User: What chemical problem does a binder face at this site on the RNase III domain-containing protein from Heimdallarchaeum? The design is a 70-residue minibinder.

Target sequence: MDNSFLNKKKLNEIINNKQLAKFGDSVVNFVYSYALFKAYNILVGIKVSDYCLSEACKGSPLRDYVGTRKKKGELGDAVEAFIGYIVIQNESKLLEIVSNMVQFFKLTKIALKQPEEAICIKAFSFLIDKLFNEL

Starting binder: QEEEEIEELVERFFRFFLRKFLRFLREDEDGDGDSEAWEAMEEMGEQFNEAFAAFADSGDESALEAFLNS

A model of the two together, with the target as the first chain:
């Protein structure tokens, strides 16, 4: 149940916004990399792939708001725009998102000297579900 | 201790980026994100990513501080 953002048309407009997606690209890279640092003291600058984000989108409730016949890049952009928007609306959500990702890494006990797309997909699937349910 | 100082710097680094982006959005409210404004935003995002990557590769905080001074 959400009280603030449950407007299907508004959410569709947000997640198709290219400027939000460009900001969100930096946010998702930062969140993933910083969470790895906090969880495992691993210092890497990870570029989260379009494939990771698109697969996370497909398995999430966000997929229903993107529209039909969207390409991998557009599905990834939707995730970036979604997360970017949340951070813009509430700056404190950034560190909350990082903490949620840290919790995910610790619960799965994933050794992350090497980023794996399956781990990335699951991490962002977890994050999207959590943020979506908080709408 | 050292982790707390690094975390404080990293968080300041992101907040600086966020504030610049928010100011950019307010100044370009009617612009539609076209041409030079959009390219500047993309470049700032690339500079942000590169600064963090440089810090991650070397542990050198100066990469983050250079971005903060830009």
């Amino acid at each position: 149940m959400d009280n603030s953002f449950l407007n299907k048309k508004k959410l569709n407009e947000i997640i198709n916004n290219k400027q939000l997606a460009k900001f969100g690209d930096s946010v998702v890279n930062f969140v993933y990399s910083y969470a790895l640092f906090k969880a495992y003291n691993i210092l890497v600058g990870i570029k989260v792939s379009d494939y990771c984000l698109s697969e996370a989108c497909k398995g999430s409730p966000l997929r229903d708001y993107v529209g039909t016949r969207k390409k991998k890049g557009e599905l990834g952009d939707a995730v970036e725009a979604f997360i970017g928007y949340i951070v813009i609306q509430n700056e404190s959500k950034l560190l909350e998102i990082v903490s949620n990702m840290v919790q995910f890494f610790k619960l799965t006990k994933i050794a992350l000297k090497q980023p794996e797309e399956a781990i990335c997909i699951k991490a962002f699937s977890f994050l999207i579900d959590k943020l979506f349910n908080e709408l | 201790q050292e982790e707390e100082e690094i975390e404080e710097l990293v968080e300041r680094f992101f907040r600086f980026f966020l504030r610049k982006f928010l100011r950019f959005l307010r100044e370009d409210e009617d612009g539609d994100g076209d041409s030079e404004a959009w390219e500047a935003m993309e470049e700032m995002g690339e500079q942000f990513n590169e600064a963090f990557a440089a810090f991650a590769d070397s542990g050198d905080e100066s990469a983050l501080e250079a971005f903060l001074n830009s």

Model: It has to cover a largely helical, hydrophobic surface, including target F23, F30, Y34, F37 and I88, while accommodating the charges of target K22, K38 and E91. Two binder helices share that job. Every structure and outcome here is computed, and none comes from a binding measurement.

User: Each trial is compared with the parent sequence, the best design so far. What does R15K/F24Q/F48E do? Binder R15 forms a salt bridge with target E91, F24 has no regular partner, and F48 lies against target S26 and F30.

Model: It comes out far behind in the prediction, and the parent stays. No reliable complex emerges. Placing a charge beside target F30 may be costly, but the three mutations cannot be separated.

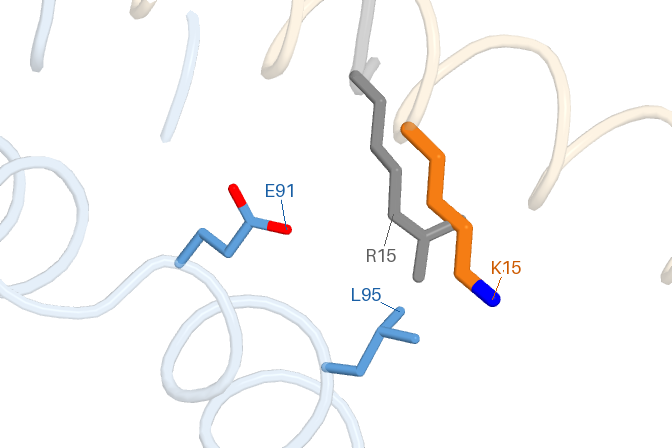
R15K near target E91 and L95, with the old side chain gray, the new one orange and target residues blue. These views use one predicted model apiece and draw its polar contacts as dashes; some don't hold up in repeat predictions, and the text doesn't count them.

User: And F14Y? Binder F14 sits among target V27, F30, V87 and L94.

Model: Predicted binding is weaker, so it is dropped. The binder's placement becomes uncertain. Tyrosine adds only a hydroxyl, which probably lacks room or a hydrogen-bond partner in this greasy pocket.

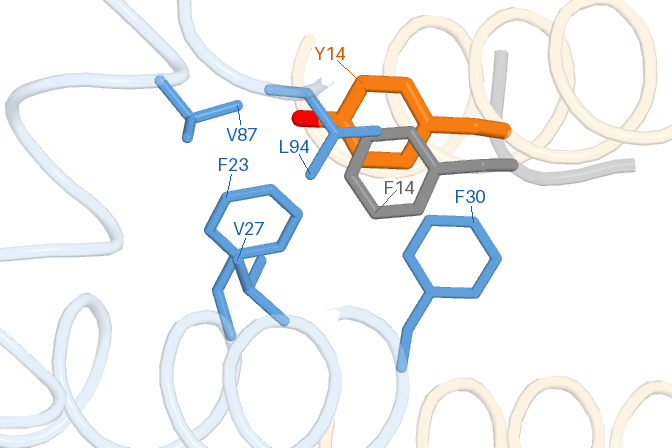
F14Y among target F23, V27, F30, V87 and L94.

User: What about E42D, shortening the acid that pairs with target K22?

Model: It is predicted to be harmless, but without a gain it is not adopted. Aspartate keeps the salt bridge, presumably because the flexible lysine can reach either acid.

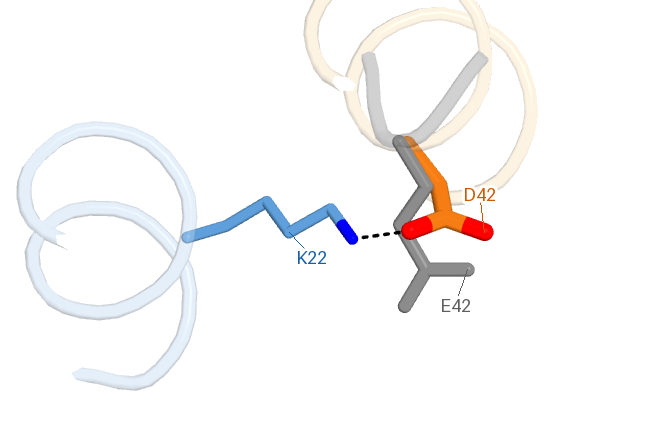
E42D beside target K22.

User: Binder F17 touches target F23 and S26. How does F17Y fare?

Model: The prediction is about level, and F17 stays. Tyrosine keeps both contacts, suggesting that this position has space for a hydroxyl, unlike position 14. Elsewhere, binder R19 replaces R15 as the partner of target E91.

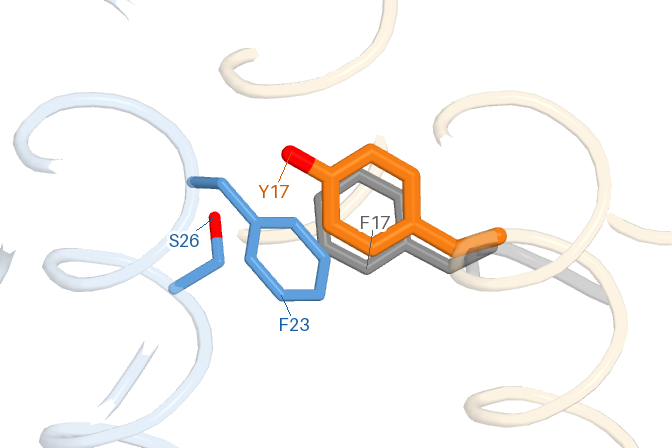
F17Y with target F23 and S26.

User: What happens with F24T, where the phenylalanine has no consistent target contact?

Model: Little changes in silico, and the parent stands. Threonine finds no partner either, so the ring apparently contributes little in this design.

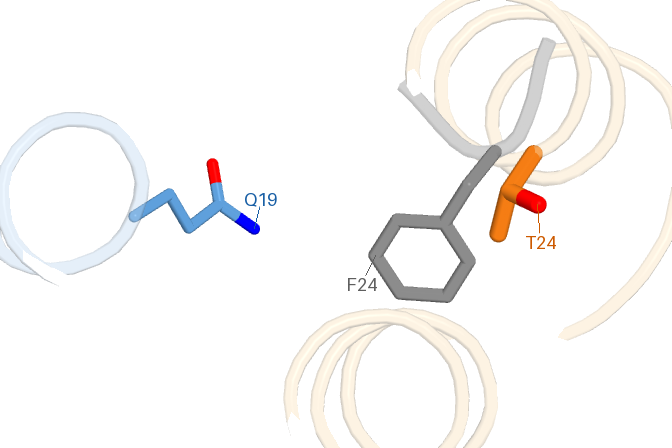
F24T near target Q19.

User: Consider L22F/E42N/F48I. Binder L22 rests on target I88, E42 pairs with target K22, and F48 meets target S26 and F30.

Model: The combination underperforms in silico and is discarded. The binder shifts: F22 meets target V87 and E91, N42 trades the salt bridge for a hydrogen bond to the backbone of target F23, and I48 loses touch. Crowding, lost charge or lost packing could each contribute.

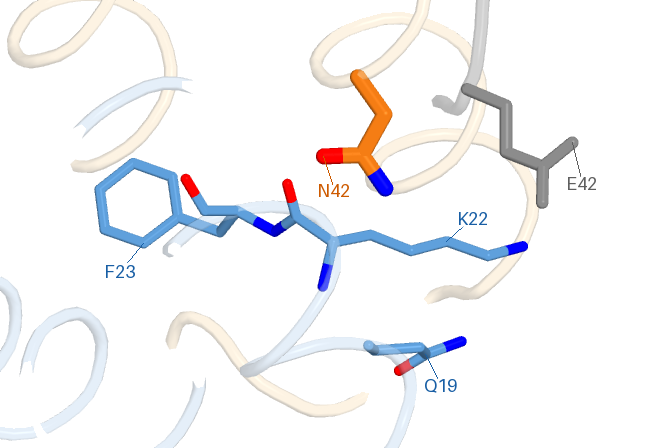
E42N with target Q19, K22 and F23.

User: How about F55W? Binder F55 leans on target L43.

Model: This is expected to help, and it enters the parent sequence. Tryptophan keeps target L43 and also reaches Y34 and F37. Its broader ring plausibly covers more of this hydrophobic patch, outweighing contacts lost by binder R15 and F48.

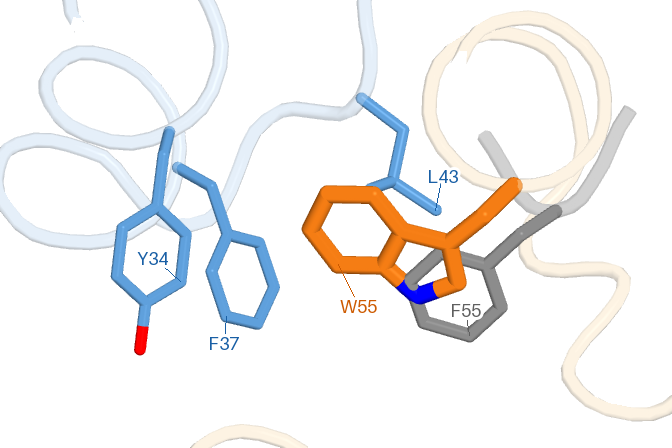
F55W with target Y34, F37 and L43.

User: In this parent, binder E3 hydrogen-bonds to target N41, and L25 touches target I88. What comes of E3Q/L25F?

Model: The pair comes out ahead in the prediction, and both are carried forward. Q3 lies against target F37, while F25 reaches target Q19 and L20, although binder E42 loses its salt bridge. A neutral amide beside an aromatic ring and a larger hydrophobic side chain are both plausible benefits, but neither is tested alone.

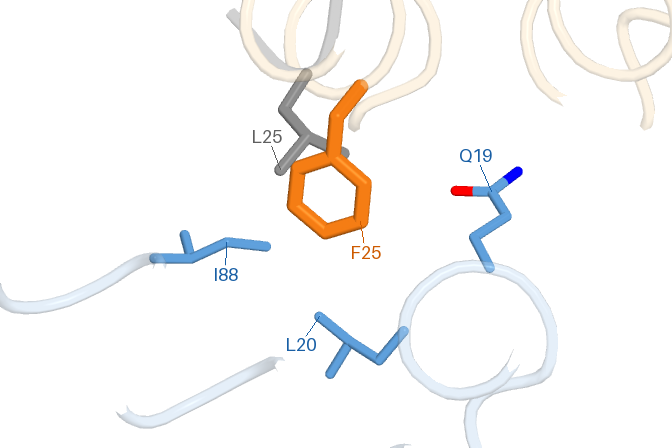
L25F with target Q19, L20 and I88.

User: What about V10P/F52G? Binder V10 contacts target F30 and Y34, and F52 contacts target F30 and S33.

Model: Predicted binding is much weaker, so neither is kept. The binder moves, P10 meets target F37, and G52 has no lasting contact. Proline lacks the backbone NH a helix needs, while glycine loosens helices and leaves no side chain for packing. Either could do the damage.

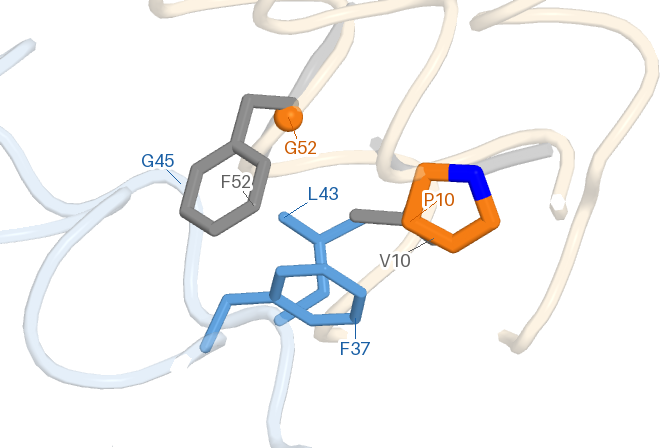
V10P/F52G near target F37, L43 and G45, with the old binder laid onto the new pose.

User: And L22A, trimming the leucine that rests on target I88?

Model: It outperforms the parent in silico and takes its place. Alanine still touches target I88, and binder E7 and R15 gain contacts with target K38 and E91, respectively, while a few others disappear. A small, helix-friendly residue may let the helix settle more comfortably.

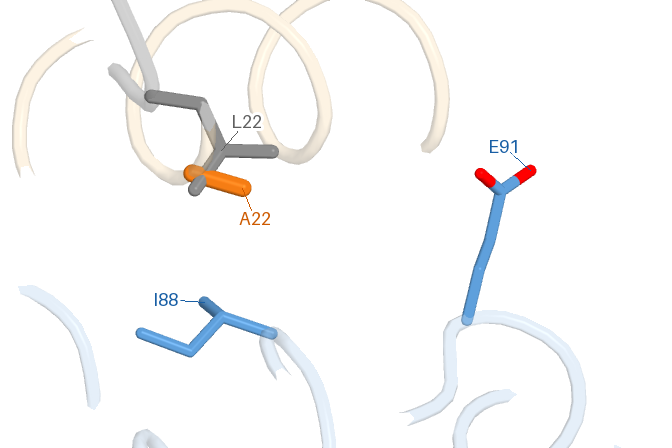
L22A beside target I88 and E91.

User: Binder A53 makes no persistent contact. What does A53Q do?

Model: It is predicted to be neutral and is left out. Glutamine hydrogen-bonds to the backbone of target G45, but such a bond may barely repay the loss of hydrogen bonds to water.

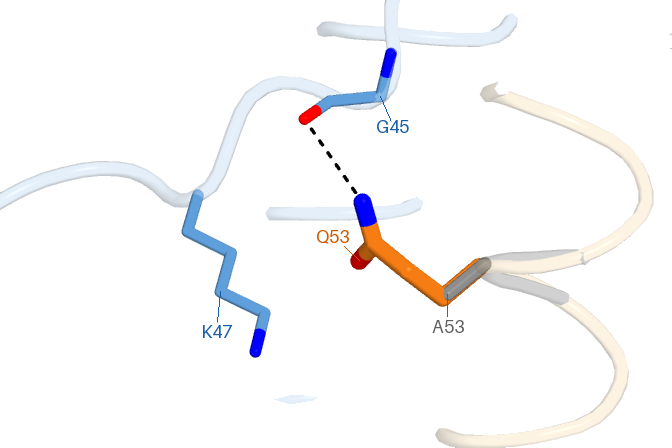
A53Q near target G45 and K47.

User: How does R15S/A22Y fare? Binder R15 is again paired with target E91, and A22 touches target I88.

Model: It is predicted to be very harmful, and the parent is retained. There is no dependable docked structure to inspect. Bulk at position 22 is a suspect, since the L22F combination also falls behind, but removing the arginine could matter too.

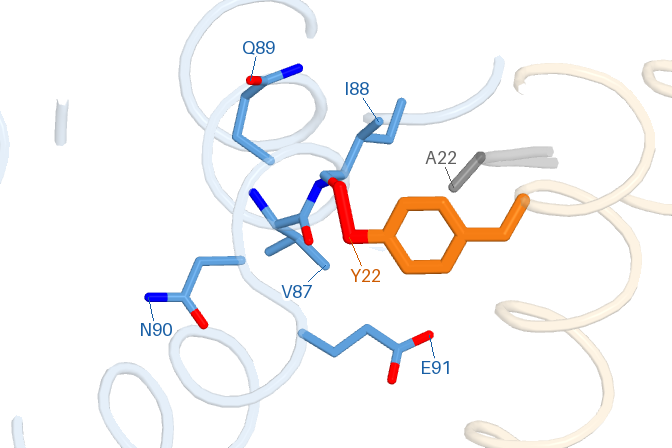
A22Y near target V87, I88 and E91.

User: What about F14L? Binder F14 now touches target S26, V27, F30 and L94.

Model: This is expected to hurt badly, so F14 stays. Leucine keeps target F30 and L94 but loses S26 and V27. Together with F14Y, this suggests a pocket that needs a full, flat ring with no polar tip.

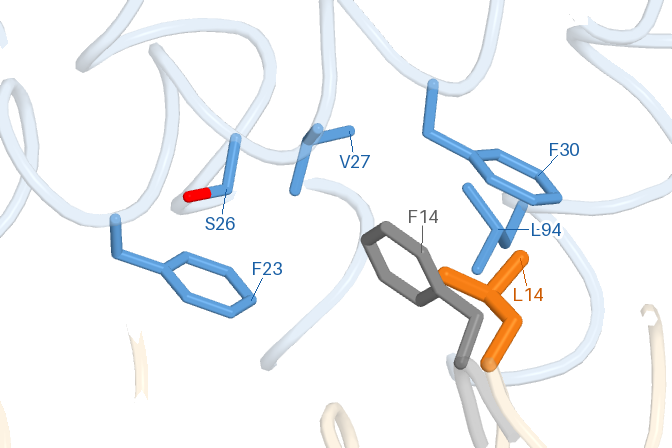
F14L among target F23, S26, V27, F30 and L94.

User: Binder A56 makes a backbone hydrogen bond with target V44. What happens with A56M?

Model: Predicted binding is essentially unchanged, and alanine remains. Methionine spreads over target S33, L43, V44 and G45, but the backbone bond is no longer seen. The exchange may simply be even.

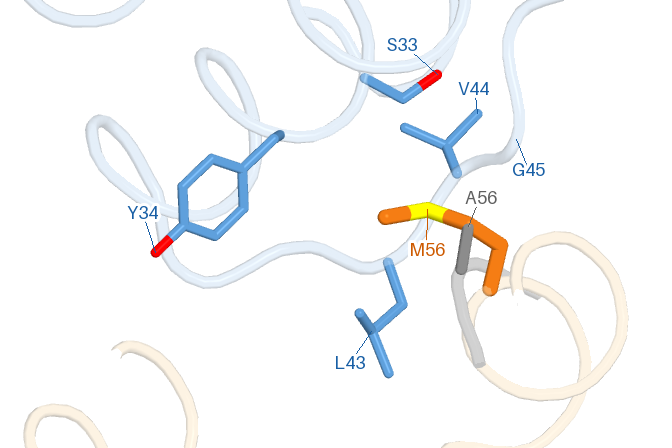
A56M with target S33, L43, V44 and G45.

User: What of L18N/A40K/F48Y? Binder L18 touches target F23, V87, I88 and E91, A40 has no regular contact, and F48 touches target S26.

Model: The set is predicted to be helpful and becomes the parent sequence. N18 retains only target F23, K40 stays clear of the target, and Y48 keeps target S26. Elsewhere, binder F14 regains target V87, and binder F24 meets target Q19. These contacts do not readily explain the gain, and no single mutation can take the credit.

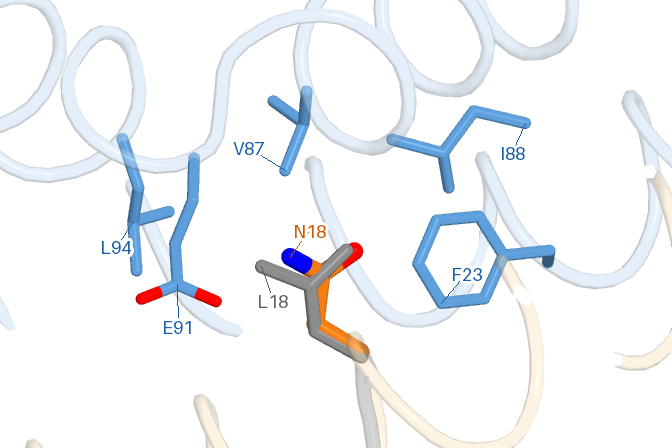
L18N near target F23, V87, I88 and E91.

User: And N18K, replacing that asparagine against target F23?

Model: It falls far behind in the prediction and is rejected. No trustworthy binding arrangement appears. Although target E91 is nearby, lysine may push its charge among target F23, V87 and I88, where the shorter, neutral leucine and asparagine are accommodated.

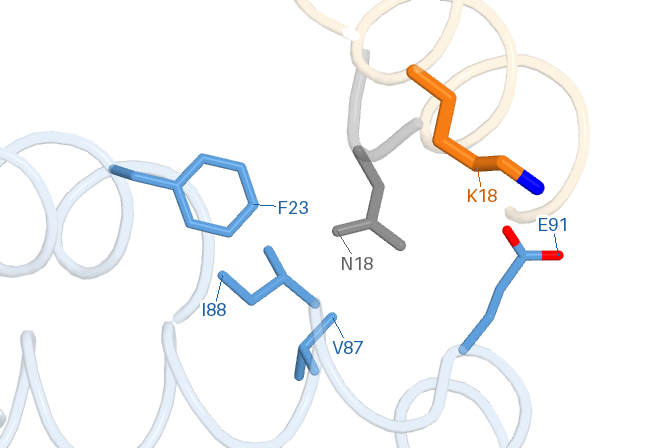
N18K near target F23, V87, I88 and E91, with the variant laid onto the earlier design's pose.

User: Which design is best overall?

Model: The one carrying E3Q/L18N/L22A/L25F/A40K/F48Y/F55W. It comes out far ahead of the start in the prediction, with a confidently modelled interface.

Final binder: QEQEEIEELVERFFRFFNRKFARFFREDEDGDGDSEAWEKMEEMGEQYNEAFAAWADSGDESALEAFLNS

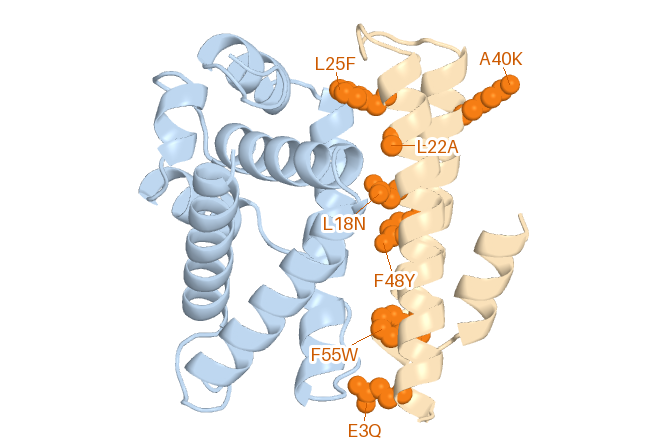
The whole final complex, with the target pale blue, the binder pale orange and side chains that differ from the start as orange spheres.

User: What does this target want from a binder?

Model: The predictions favor a hydrophobic core built around phenylalanine at binder position 14, against target V27, F30, V87 and L94. Binder V10 and F52 also cover target F30, while F17 and F21 cover target F23. Single mutations support tryptophan at binder 55, by target F37 and L43, and small alanine at binder 22, against target I88. The gains with binder Q3, N18, F25, K40 and Y48 are seen only in combinations.

Around that core, the model pairs binder E7 and E11 with target K38, binder R19 with target E91, and binder E42 with target K22, where aspartate serves about equally well. Binder positions 17, 24, 53 and 56 tolerate the replacements tried without benefiting.

The predictions argue against tyrosine or leucine at binder 14 and lysine at 18. Less certainly, because the evidence comes from combined mutations, they disfavor large rings at 22, an acid or isoleucine at 48, and helix-breaking residues at 10 and 52.